Designing a minibinder against a Tsi6 domain-containing protein

A tyrosine stood out on the target, a Tsi6 domain-containing protein from Gammaproteobacteria. Its ring lay against aromatic side chains from the third helix of a 77-residue minibinder, in a largely hydrophobic patch bordered by charges.

Target sequence: MSQEALKLAVCERALLLLQAQPNAFIVPIYTSVEAQLHWLIDYFSGKETDMKRLHTLTFGHYAVRELSPRYGELYAGLNAAFYVAEKTREGVKVDVSLLEDFLATRV

Starting binder: SRLRRRARELLERGERALRRAEGSKQPRLVRKARRAAREIRRLLADESGAGRKRLRDAYFYLFPVVSILEVALRQEQ

In silico complex, binder last:
Amino acid sequence: MSQEALKLAVCERALLLLQAQPNAFIVPIYTSVEAQLHWLIDYFSGKETDMKRLHTLTFGHYAVRELSPRYGELYAGLNAAFYVAEKTREGVKVDVSLLEDFLATRV
Amino acid sequence: SRLRRRARELLERGERALRRAEGSKQPRLVRKARRAAREIRRLLADESGAGRKRLRDAYFYLFPVVSILEVALRQEQ
């Protein structure tokens, strides 16, 4: 799977995990995290071309500060999406085998 | 079991770095968190068993940790 296809798939999984949360409206950062993941999906799918937002993403900070590892797969997924965003911002390739392993873990 | 202990140590290092980010020695905390991430990446190269998921998740976790520490460093300078 290509670099861009893997990045897109990771962000899409993170969004699905976020949207599956039964108490999403109780988490005060939900709207911001959801918007940032939608932006990343638009960016990696080519619908959004301006990379300036890569420098202002905060959803990983919210994940680490507001979520407990007890949220399990959501917590892991948000951190993986933030890793993808950070590598992209730095102009460095993501680790393909780690992302393929992450995407294959479920089911 | 050796990999599980190392994963815990590296996660604890990241958590300590976050808690100490309120303090003054933030460049050292950034370096410690980055070193932890490189060490986990090295361990993942040889891990194919049950510990791989924990190491992978710990690796990804350290990226927002470093980002938080770097933002705090820039605001203090």

None of these binders was made or assayed, so all structures and binding effects are predictions. Each variant edited the binder in the current lead, the best design up to that point.

The first variant, p.Arg52Glu/p.Phe60Leu, ranked far worse than the start and was dropped. Binder Phe60 had nestled among target Asn79, Ala80, Tyr83, Leu98 and Leu99, whereas leucine reached only Leu98. Glu52 lost arginine's salt bridge to target Asp101, and the binder shifted. Poorer filling and charge repulsion were both plausible causes.

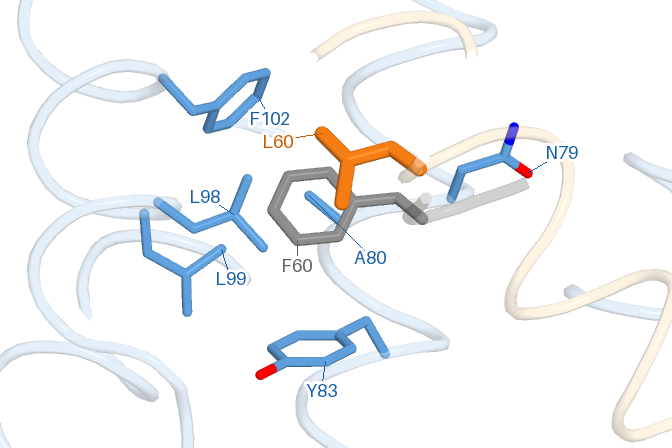
The p.Phe60Leu edit, old side chain gray and new orange, with target residues including Tyr83 and Leu98 in blue. Each close-up shows one of several predicted models, with close polar atoms joined by dashes; the text counts only contacts that most of the models share.

With p.Arg56Leu/p.Val71Glu, the modelled interface improved, giving a new lead. Leu56 gave up arginine's salt bridge to target Asp101 and hydrogen bond to Thr105, but lay against both residues and Phe102, suggesting that a nonpolar group sufficed there. Glu71, like valine, only grazed target His61. The binder also shifted, its Arg6 replacing its Arg41 as the partner of target Asp95, so the gain had no clear single source.

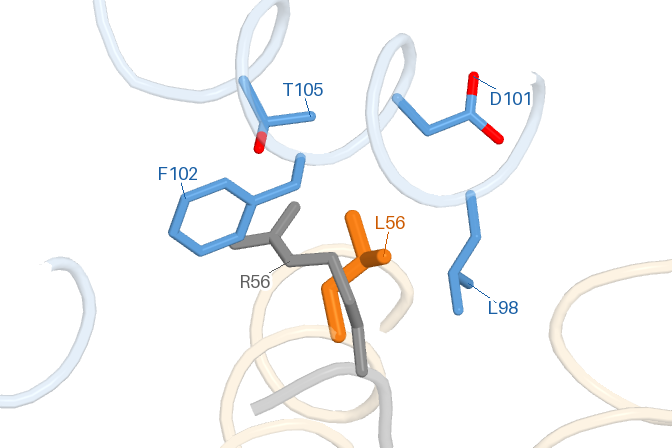
The p.Arg56Leu edit beside target Asp101, Phe102 and Thr105.

Next, p.Arg52Phe/p.Tyr61Ala scored above the current lead and replaced it. In the third helix, Phe52 traded a salt bridge for packing against target Asp101 and Thr105, while Ala61 still touched target Tyr75. The new ring may have covered the surface better, or the old tyrosine may have been needless bulk.

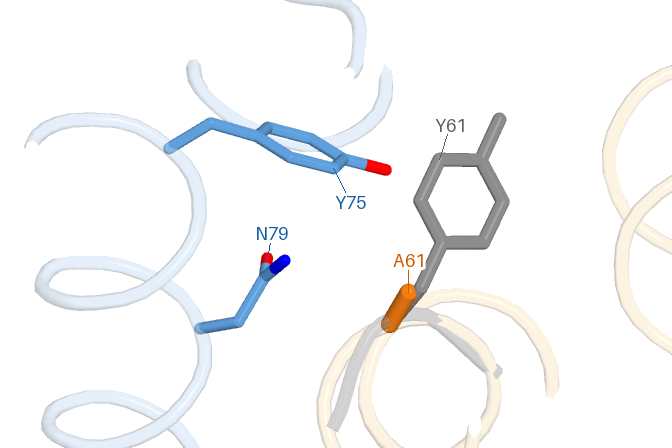
The p.Tyr61Ala edit beside target Tyr75 and Asn79.

The pair p.Leu29Ile/p.Tyr59Met was computed to be highly unfavorable and was discarded. Ile29, in the second helix, pressed closer to target Val64 and Arg65. Met59 kept target Leu98 but lost Tyr83, and the binder's first helix lost contacts with target Asp95 and Leu98. These changes did not clearly explain so large a fall.

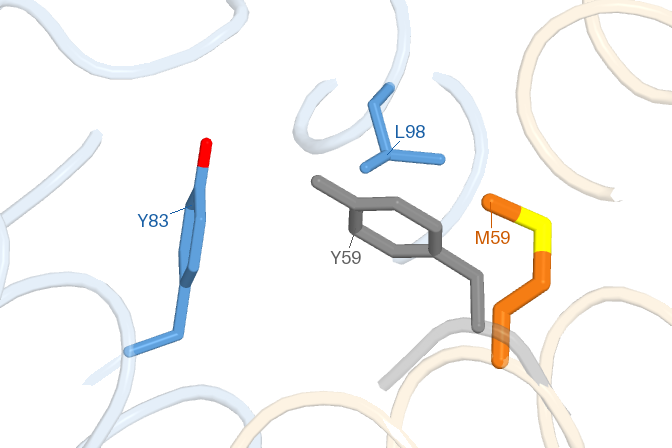
The p.Tyr59Met edit beside target Tyr83 and Leu98.

On its own, p.Pro64Ala made the modelled interaction stronger and was carried forward. Proline had touched target Val64, Asn79 and Phe82, and alanine retained only Phe82, although binder Asp57 now met target Ala76. Proline lacks the backbone hydrogen that a helix uses for bonding, so the benefit probably came from a more regular third helix.

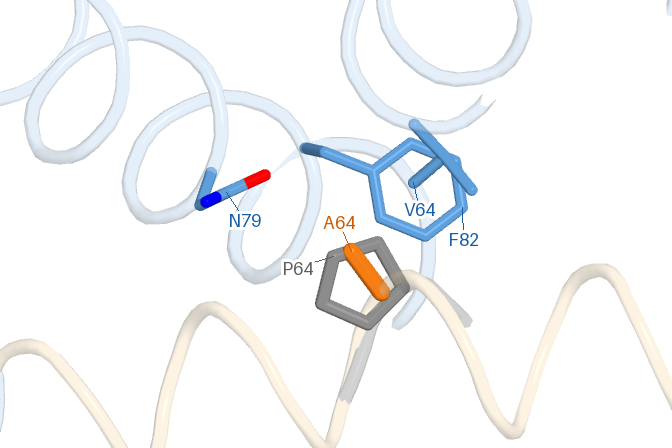
The p.Pro64Ala edit beside target Val64, Asn79 and Phe82.

A turn further along, p.Ser67Thr ranked about level and, as a tie, left the current lead in place. Threonine, a methyl group larger, kept target Phe82 and added Glu86, while binder Tyr59 lost target Tyr83.

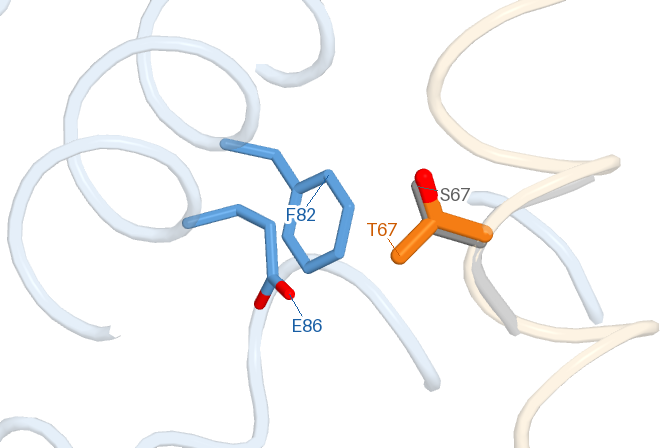
The p.Ser67Thr edit beside target Phe82 and Glu86.

The variant p.Arg2Tyr/p.Tyr59Leu was computed to be neutral. In the first helix, Tyr2 exchanged arginine's salt bridge to target Asp95 for a hydrogen bond and rested against Ser97 and Leu98. Leu59 lost target Tyr83 just as methionine had, so that loss alone was unlikely to explain the earlier fall.

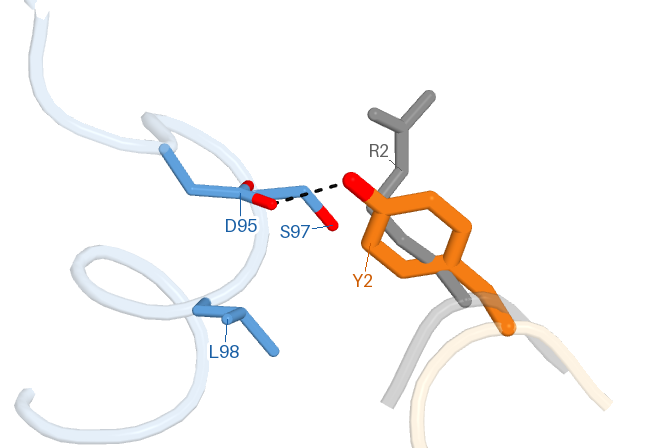
The p.Arg2Tyr edit beside target Asp95, Ser97 and Leu98.

With p.Phe52Leu/p.Phe63Tyr, the ranking hardly moved. Leu52 still covered target Asp101 and Thr105, and Tyr63 kept phenylalanine's neighbors, target Phe82, Tyr83, Glu86 and Lys87. Its added hydroxyl found no evident partner.

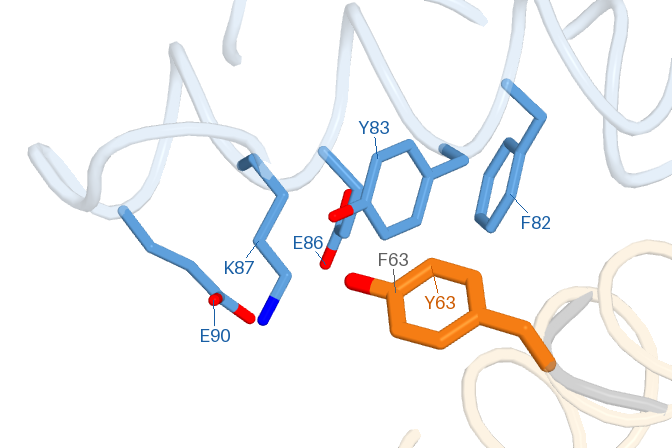
The p.Phe63Tyr edit beside target Phe82, Tyr83, Glu86 and Lys87.

Under p.Leu56Tyr/p.Phe60Met, the modelled interface deteriorated, and neither edit was kept. Tyr56 reached further, to target Leu98 and Thr105, and hydrogen-bonded to Asp101, while Met60 retained the ring's neighbors. However, binder Lys32 lost hydrogen bonds to the target backbone, and binder Phe52 left target Asp101. Tyrosine may have crowded the site, or flexible methionine may have filled it less well than a ring.

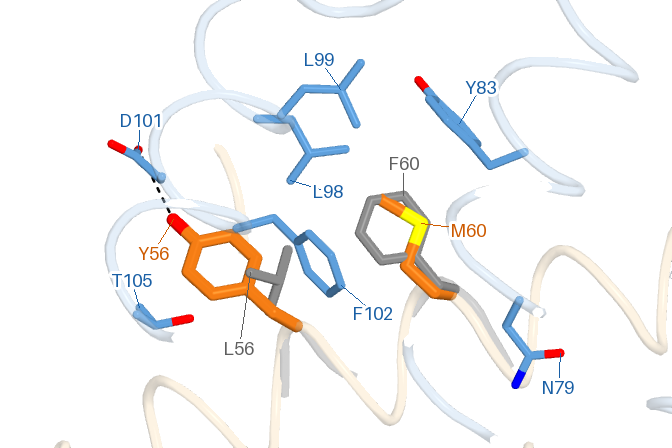
The p.Leu56Tyr/p.Phe60Met edits beside target Tyr83, Leu98, Asp101 and Phe102.

The combination p.Phe52Ile/p.Phe63Tyr scored level with the current lead. Ile52 only brushed target Asp101 and Thr105, while Tyr63 again preserved the ring's contacts. Close packing at position 52 therefore seemed dispensable.

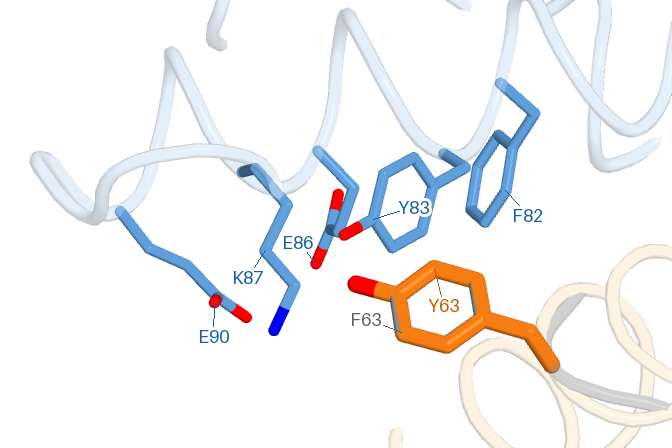
The p.Phe63Tyr edit with target Phe82, Tyr83 and Lys87.

For p.Val65Met/p.Glu71Lys, the modelled interaction stayed much the same. Met65 touched target Val64, as valine had. Lys71 swapped a hydrogen bond to target His61 for a salt bridge to Glu86, but approached the target's positive Arg89, which may have offset the attraction.

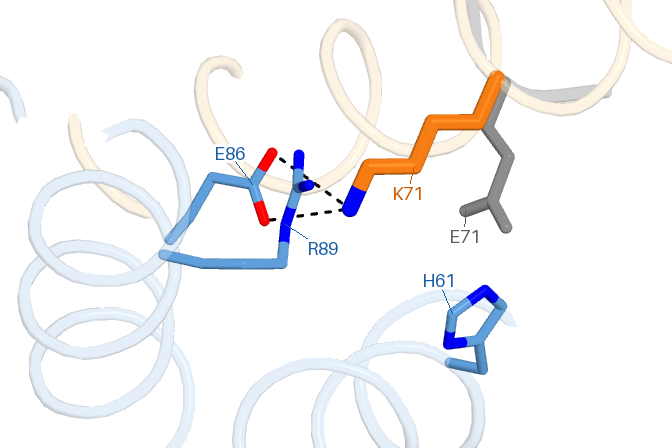
The p.Glu71Lys edit beside target His61, Glu86 and Arg89.

Then p.Arg2Asn/p.Phe60Tyr ranked alongside the current lead. Asn2 hydrogen-bonded to target Asp95 and Ser97 without arginine's salt bridge. Tyr60 kept phenylalanine's contacts and added a hydrogen bond to the backbone of target Leu98, suggesting that the pocket accepted either ring.

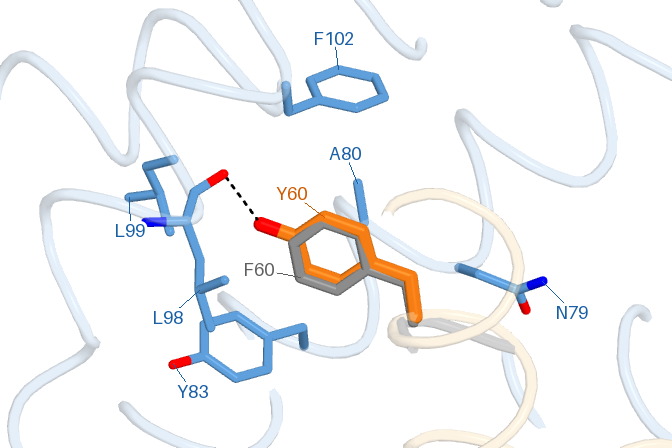
The p.Phe60Tyr edit beside target Asn79, Tyr83 and Leu98.

The edits p.Gln26Asn/p.Phe63Tyr made little difference to the ranking. In a binder loop, the shorter Asn26 lost glutamine's hydrogen bond to target Arg65, apparently at little cost. Tyr63 sat among the same residues as phenylalanine.

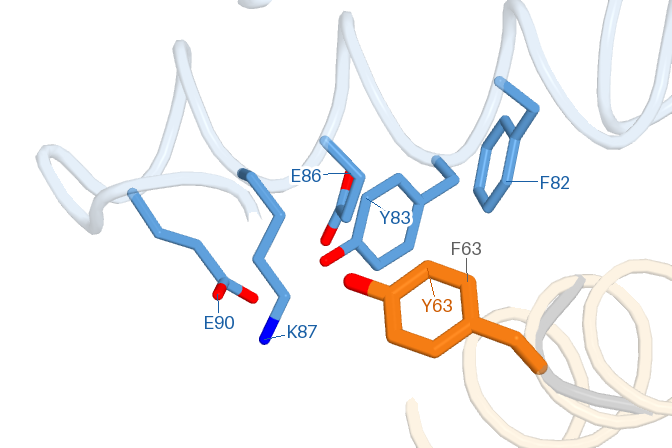
The p.Phe63Tyr edit near target Tyr83, Glu86 and Glu90.

In the first helix, p.Leu3Phe was computed to be neutral. The larger side chain settled against target Leu98, which leucine had only skimmed, but binder Arg2 lost its bonds to target Asp95 and Ser97, perhaps cancelling any gain.

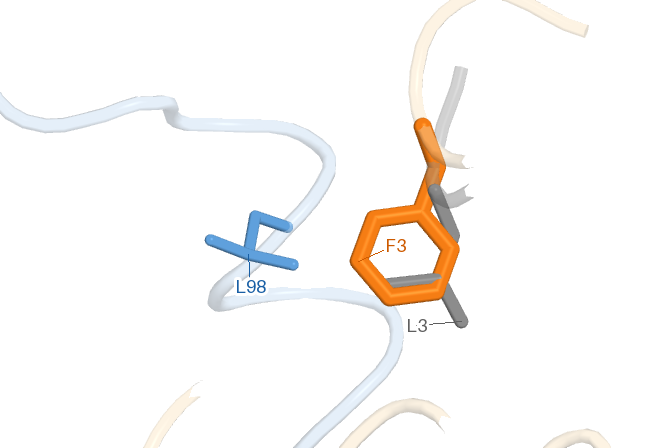
The p.Leu3Phe edit beside target Leu98.

With p.Arg2Leu/p.Phe52Met, the modelled interface neither improved nor deteriorated appreciably. Leu2 leaned on target Asp95 without arginine's polar bonds, and Met52 left target Asp101 and scarcely reached Thr105. Both binder positions appeared tolerant.

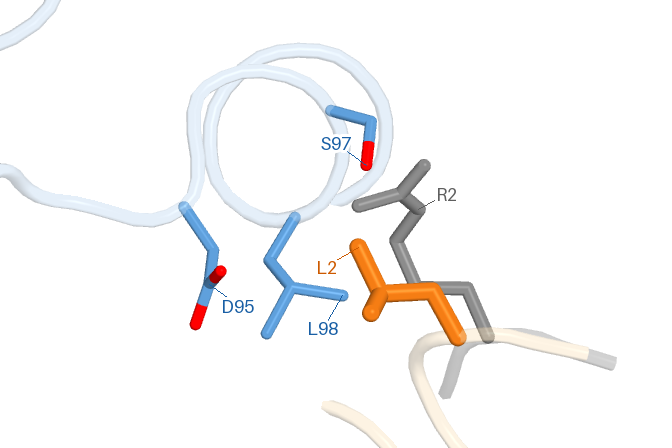
The p.Arg2Leu edit beside target Asp95, Ser97 and Leu98.

The variant p.Gln26Asn/p.Ala64Ser scored about even. Asn26 again lost the bond to target Arg65, while Ser64 kept target Phe82 and gained a hydrogen bond to Asn79, with no net benefit.

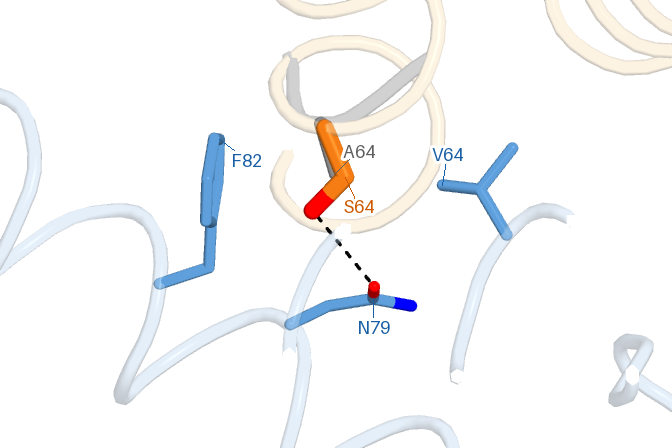
The p.Ala64Ser edit beside target Val64, Asn79 and Phe82.

After p.Arg2Met/p.Ala64Leu, the ranking was essentially unchanged. Met2 lost the polar bonds to target Asp95 and Ser97. Leu64 extended beyond target Phe82 to Gly60, Ala63 and Val64, though binder Val65 lost its contact with that valine. The similar showing of alanine, serine and leucine fitted the idea that removing proline was what mattered.

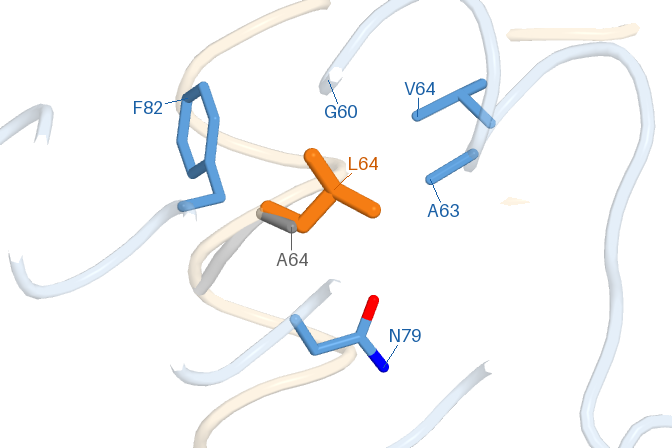
The p.Ala64Leu edit beside target Gly60, Ala63, Val64 and Phe82.

The best design overall carried p.Arg52Phe/p.Arg56Leu/p.Tyr61Ala/p.Pro64Ala/p.Val71Glu. It ranked far better than the start, with a confidently predicted interface.

Final binder: SRLRRRARELLERGERALRRAEGSKQPRLVRKARRAAREIRRLLADESGAGFKRLLDAYFALFAVVSILEEALRQEQ

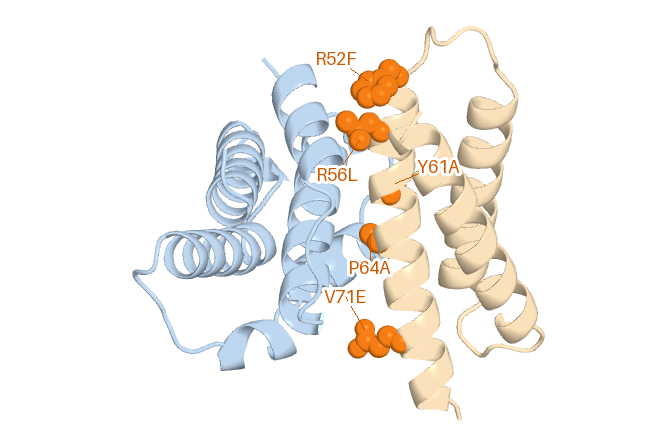
The final complex, target pale blue and binder pale orange, with side chains that differ from the start as orange spheres.

The predictions favored a largely hydrophobic face on the binder's third helix. It placed phenylalanine or tyrosine at position 60, among target Asn79, Ala80, Tyr83, Leu98 and Phe102, and either ring at 63, against target Phe82 and Tyr83. Leucine at 56, a nonpolar residue at 52 and alanine at 61 belonged to favorable pairs, though none was tested alone. Binder Tyr59 and Ile68 extended this face, while polar contacts from positions 2, 26 and 71 seemed replaceable.

The clearest thing to avoid was proline at binder position 64. With less certainty, because the edits came in pairs, the predictions also disfavored losing the ring at 60 alongside glutamate at 52 or tyrosine at 56, and combining isoleucine at 29 with methionine at 59.